Biochemist: The target is an ASCH domain-containing protein from Rhodococcus: MTVAERIRPVGTRFERTLLARPGAIPDTTTRVTWLQGGRLYCDLRRPATLPMVTASALAEMEIDDLVALASQDGFAGRLLDRGDHVEWERAVSFHPLGPTPDAGTLATLDADTLVEHGVFEEYTEHWRITDVSPDIEEYLLEDVETGATAVLVRVGEYFAFGRSRDRAIGSEPLVEQILGAATVSDARALLDCEIAVGRIEDDRWTITASTLPFRAGGKLQPVFGHEIHTRDTAFDGRPVTRRWRSIDSTPRSDT

The starting minibinder is: MSDEELDALEREAEEAYMEFIRELRKEYKAVSDPEEKKRLARSIERRLEDFKAYWAGILAEAER

Predicted complex (target, then binder):
Amino acid sequence: MTVAERIRPVGTRFERTLLARPGAIPDTTTRVTWLQGGRLYCDLRRPATLPMVTASALAEMEIDDLVALASQDGFAGRLLDRGDHVEWERAVSFHPLGPTPDAGTLATLDADTLVEHGVFEEYTEHWRITDVSPDIEEYLLEDVETGATAVLVRVGEYFAFGRSRDRAIGSEPLVEQILGAATVSDARALLDCEIAVGRIEDDRWTITASTLPFRAGGKLQPVFGHEIHTRDTAFDGRPVTRRWRSIDSTPRSDT
Amino acid sequence: MSDEELDALEREAEEAYMEFIRELRKEYKAVSDPEEKKRLARSIERRLEDFKAYWAGILAEAER
Repeated sequence: MTVAERIRPVGTRFERTLLARPGAIPDTTTRVTWLQGGRLYCDLRRPATLPMVTASALAEMEIDDLVALASQDGFAGRLLDRGDHVEWERAVSFHPLGPTPDAGTLATLDADTLVEHGVFEEYTEHWRITDVSPDIEEYLLEDVETGATAVLVRVGEYFAFGRSRDRAIGSEPLVEQILGAATVSDARALLDCEIAVGRIEDDRWTITASTLPFRAGGKLQPVFGHEIHTRDTAFDGRPVTRRWRSIDSTPRSDT
Repeated sequence: MSDEELDALEREAEEAYMEFIRELRKEYKAVSDPEEKKRLARSIERRLEDFKAYWAGILAEAER
């Protein structure tokens, strides 16, 4: 009896090496990291051509900066097993949700690469496996003050973090919402969603890339307890602490 | 291509993209009809994607 191979990655860090769509130039340059825990994941996508945005806070950004940053993408949530494919639940999403589930089949391409084929959309992605570790922590979080959702995933020495906006945004494309905003302050709020990746060294949780550029080089620095606390940057650039309750988590483990 | 030449090309792409955004936003501001603005905003998003793809191709070739 032959058992069909099923691929559901666990404790794995990926970098995308290819996105191919019918009729489009293949994309091999967008910097994409997918960090997969046990059940939770984060995915950060930053184009190689992303314009430099030097603002230190959202409050300093101009409309042109916001449009440039909207060329990024990121999302986080549960990786759902559907039998013959997986779905990336977008509990946190930098862009408004599309009309169909984010679903793909996964197969081994070679020792270091998985291939993803879209289920509801025609695309192919290649994912290079960069790290694998059984040492996983993951938390689905809710901000105790605002109700915002976050996902925190650690796999070995790598982490990823996604947090939603405090208020839901409309379903129109993000650039359309930015251009149509009544005030620059309203437009700035549309970008107040962070997807970040980073590394841990000596218990220092350093953000190496973020959809909010002024966060890179800073610390996430979670403190675990009844509540989880993370460092963040307020709208005006002040350092602040966010307070989270865990909705769904895998406990910290040395095993 | 040298690391310095690739860095310069990336900076050129970044500057070009920001300038393109400024041009597109100027077009958007010049339109007063709300339905036309909505169509233009969707067109702008598509044009930005095309611009990114164009430069991504240039950068991919330069890295070979």

Structural biologist: All structures and binding effects here are computed predictions, not measurements.

Biochemist: What do the binder mutations I44->F and E45->I do?

Structural biologist: They give a large predicted loss. In the starting design, these helix 2 residues touch target L179 and V175, respectively. The mutant cannot be placed reliably, so its contacts offer no explanation.

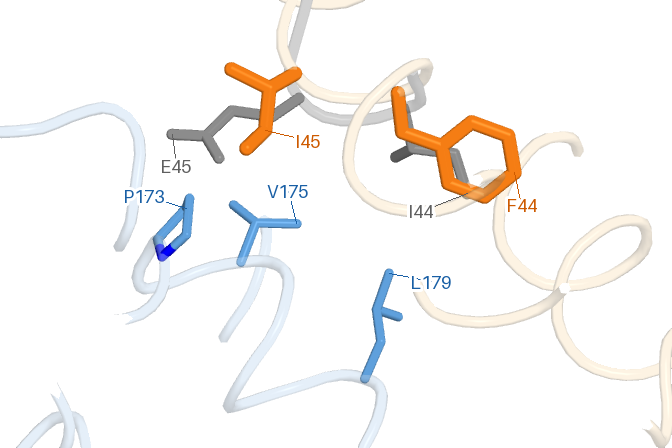
I44->F and E45->I are overlaid on the earlier pose near target V175 and L179, with old side chains gray, new ones orange and target residues blue. The close-ups each come from a single predicted structure, whose polar contacts are dashed; a bond that most other predictions lack is treated as absent in the text.

Biochemist: And E14->D with I21->L?

Structural biologist: The calculation strongly disfavors them. On helix 1, E14 rests against target P51, and I21 against target D64, V67 and A68. Both mutations preserve chemistry, yet no dependable pose emerges, so shape may matter.

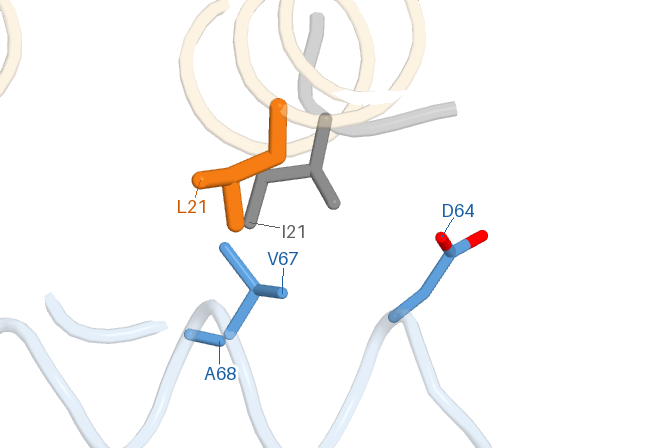
I21->L is shown beside target D64, V67 and A68.

Biochemist: What about M18->N with L59->Q?

Structural biologist: That mutant is far inferior by the score, and its placement is uncertain. M18 lies against target P51 and D64, while L59 grazes target A48 and T49. Polar amides may replace these hydrophobic side chains poorly.

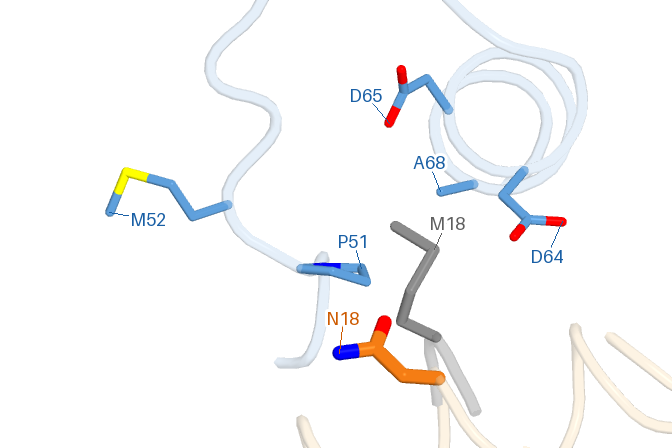
M18->N is shown near target P51, D64 and A68.

Biochemist: How do E14->G and K52->D fare?

Structural biologist: They bring a large predicted gain, making this the current lead. G14 only brushes target T49 and P51. Binder position 52 trades a hydrogen bond to the target's S71 backbone for bonds to its A48 and T49 backbone and T49 side chain. Binder Y17 also gains a hydrogen bond to target S71. Neither mutation can be credited alone.

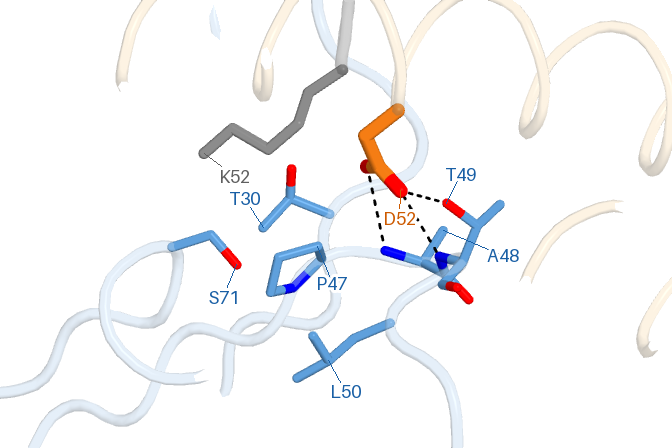
K52->D is shown among target P47, A48, T49 and S71.

Biochemist: From that lead, what about A13->S and Y17->Q?

Structural biologist: The predicted loss is large. A13 touches target T49, and the Y17 ring meets target L50, P51 and A68. No reliable pose remains, perhaps because the polar replacements supply less packing surface.

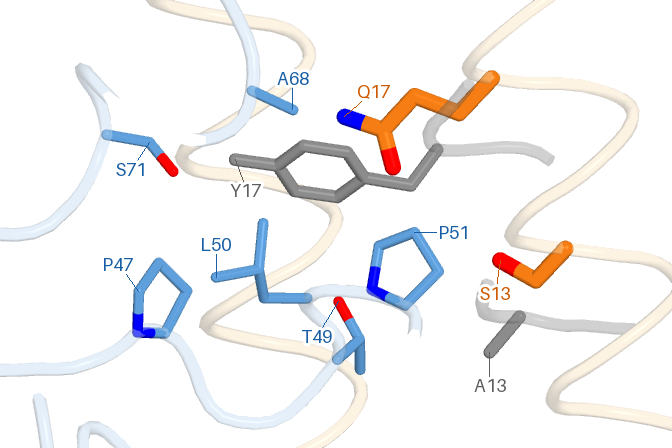
A13->S and Y17->Q are overlaid on the earlier pose near target T49, P51 and S71.

Biochemist: And I21->M with E45->A?

Structural biologist: They are heavily disfavored by the calculation, with no trustworthy placement. Flexible methionine may fit target V67 and A68 less well than branched isoleucine, or alanine may fall short of target V175.

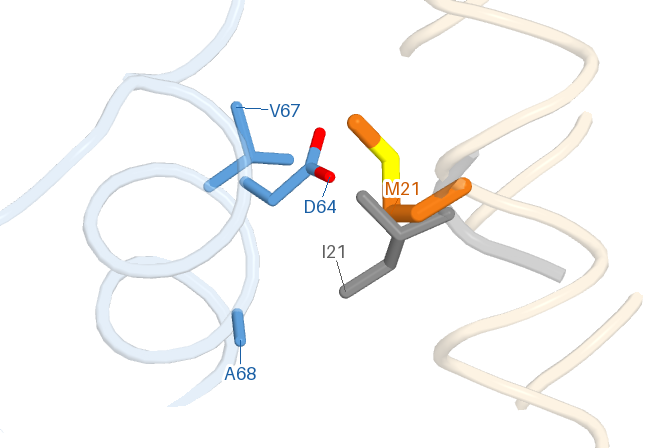
I21->M is shown against target D64, V67 and A68.

Biochemist: What happens with M18->A and Y28->L?

Structural biologist: The score rates this mutant far inferior. M18 spans target P51, D64 and A68, and Y28 leans on target L179. Shrinking both plausibly removes packing, though the new arrangement is unresolved.

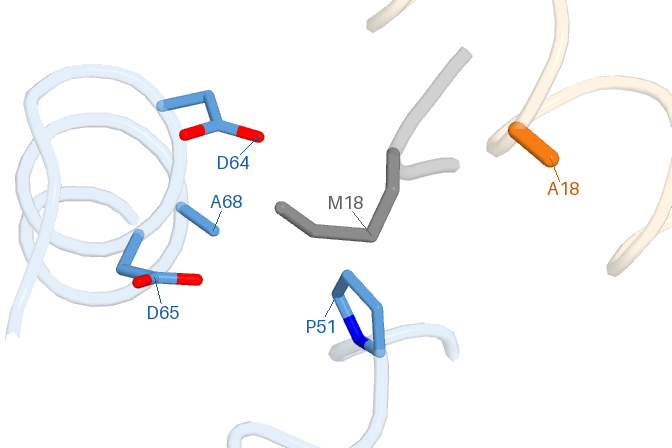
M18->A is shown beside target P51, D64 and A68.

Biochemist: How about I21->L paired with R22->E?

Structural biologist: That is a large predicted loss. The pose moves, binder L21 and M18 lose target A68, and binder Y17 loses its hydrogen bond to target S71. Position 22 only skims target D64 either way, but glutamate might repel that acid.

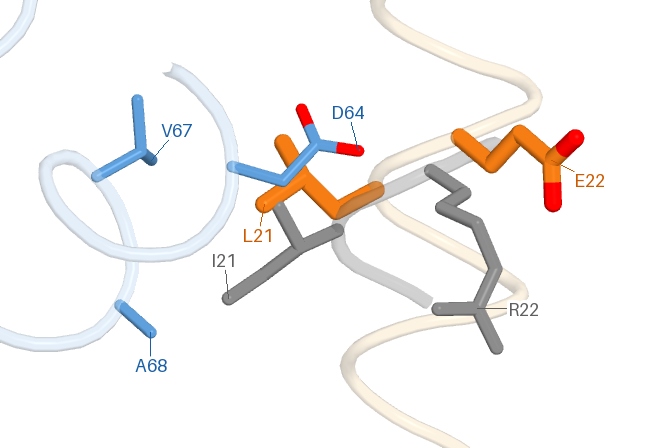
I21->L and R22->E are shown near target D64, V67 and A68.

Biochemist: And G14->A with Y28->F?

Structural biologist: The mutant is inferior by the score. A14 settles against target P51 and F28 keeps target L179, but binder A13 and M18 lose target T49 and A68, respectively. Small changes may disturb neighboring packing.

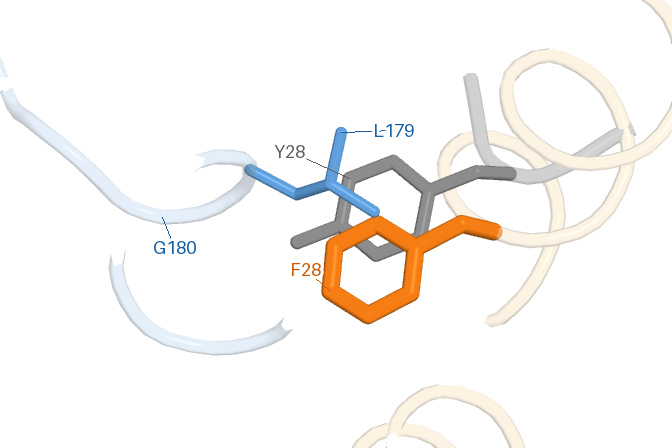
Y28->F is shown beside target L179 and G180.

Biochemist: What do R42->M and E45->F give?

Structural biologist: A large predicted loss. M42 gives up arginine's salt bridge to target E176, and position 45 moves from target V175 to target S71 and H95. Binder E49 also ends up near target D27, so poorer electrostatics may contribute.

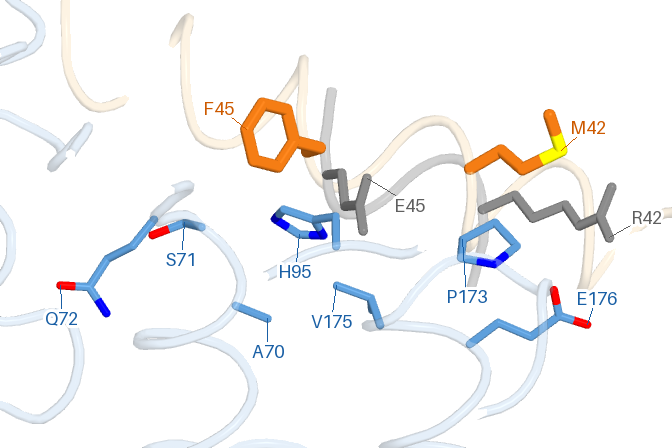
R42->M and E45->F are shown with target S71, H95, V175 and E176.

Biochemist: What about G14->L and R22->T?

Structural biologist: The calculation strongly disfavors them and yields no convincing pose. Both original residues make only glancing contact, G14 with target T49 and P51, and R22 with target D64. Leucine might fit awkwardly against the target's P51 loop.

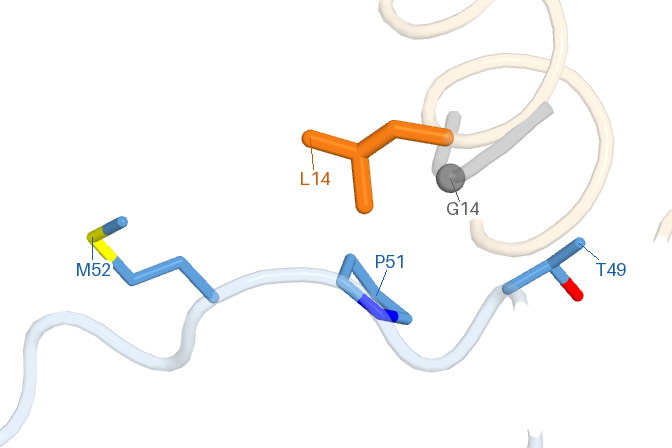
G14->L is overlaid on the earlier pose beside target T49, P51 and M52.

Biochemist: And A13->D with A56->V?

Structural biologist: This pair is far inferior by the score. The alanines sit against target T49 and T29, respectively. Added charge or bulk may not fit there, although the mutant's placement is too uncertain to tell.

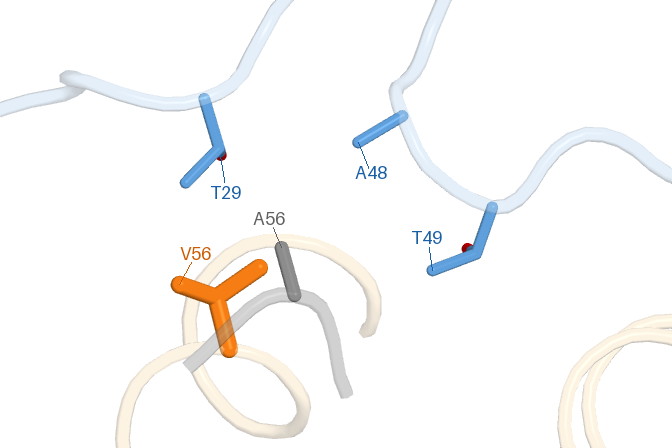
A56->V is overlaid on the earlier pose near target T29, A48 and T49.

Biochemist: How does M18->A fare alongside L59->F?

Structural biologist: It gives a large predicted loss, without a dependable pose. L59 only grazes target T49, whereas M18 covers target P51, D64 and A68. Every mutant replacing M18 so far fares badly, suggesting that its reach matters, though none changes it alone.

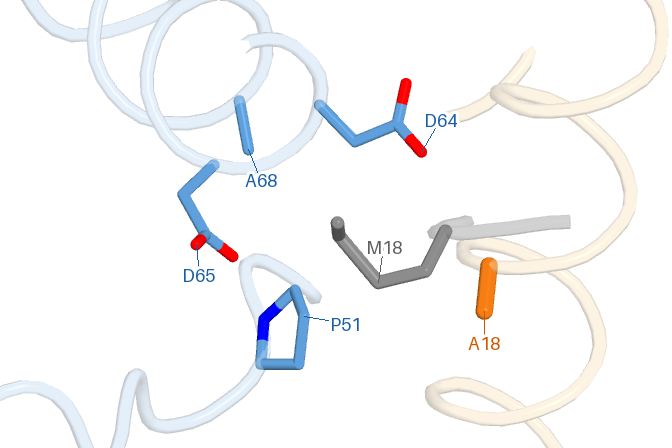
M18->A is overlaid on the earlier pose by target P51, D64 and A68.

Biochemist: What about G14->N and R25->M?

Structural biologist: The score is essentially unchanged, so the current lead stays. N14 meets target P51 and adds a hydrogen bond to the target's T49 backbone. M25 keeps target L179 and gains target V67, but loses target I63 and the salt bridge to target D64. These effects may cancel.

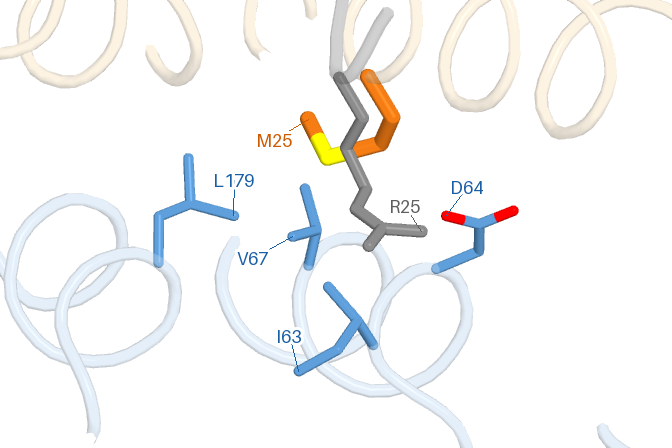
R25->M is shown among target I63, D64, V67 and L179.

Biochemist: And Y17->K with I21->L?

Structural biologist: They come out about level by the score and are not carried forward. K17 retains target P51 and the hydrogen bond to target S71, while losing target L50 and A68. L21 keeps isoleucine's partners, and binder E10 gains a salt bridge to target R31. Leucine thus seems tolerable at 21 in some settings.

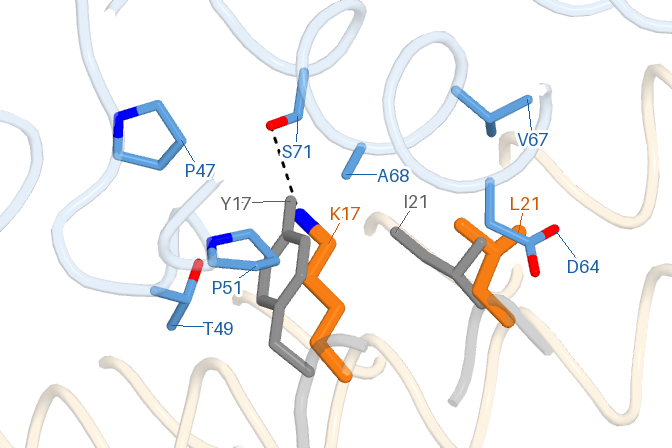
Y17->K and I21->L are shown with target P51, V67, A68 and S71.

Biochemist: What do E45->V and D52->K do?

Structural biologist: They are favored by the calculation, and the mutant becomes the current lead. V45 keeps target V175 and adds target P173, a nonpolar patch that plausibly suits valine. K52 exchanges aspartate's hydrogen bonds to target A48 and T49 for one to the target's S71 backbone. Binder I44 regains target L179 and binder E10 pairs with target R31, while Y17 loses its hydrogen bond.

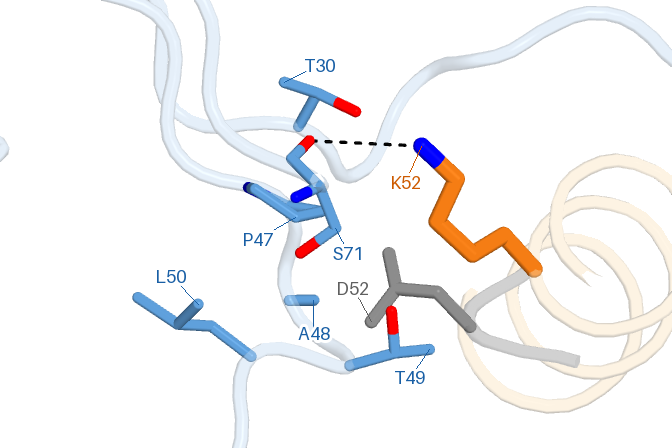
D52->K is shown among target P47, A48, T49 and S71.

Biochemist: Which design is best overall?

Structural biologist: That one, which is far superior to the start by the score. With lysine back at 52, it differs only by E14->G and E45->V: MSDEELDALEREAGEAYMEFIRELRKEYKAVSDPEEKKRLARSIVRRLEDFKAYWAGILAEAER

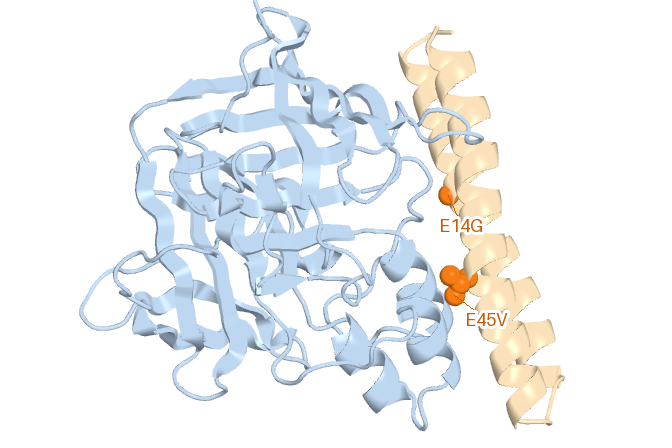
The whole complex shows the target in pale blue and the binder in pale orange, with orange spheres marking E14->G and E45->V.

Biochemist: So what does this target want from a binder?

Structural biologist: On helix 1, the predictions favor Y17, M18 and I21 packing across target P51, D64, V67, A68 and S71. R25 pairs with target D64, E10 with target R31, and aromatic Y28 covers target L179. They favor alanine at 13 and glycine at 14, although N14 with M25, or K17 with L21, is tolerated.

On helix 2, they favor aliphatic I44, V45 and L48 against the target's P173, V175 and L179 patch, with positive R42 beside target E176. Position 52 makes hydrogen bonds as either lysine or aspartate, while W55 and L59 rest on target T49 and A48.

They argue against shortening M18, removing the charge at 42, placing phenylalanine at 44 or 45, putting aspartate or leucine at 14, and enlarging A13 or A56. Each caution is an inference from paired mutations.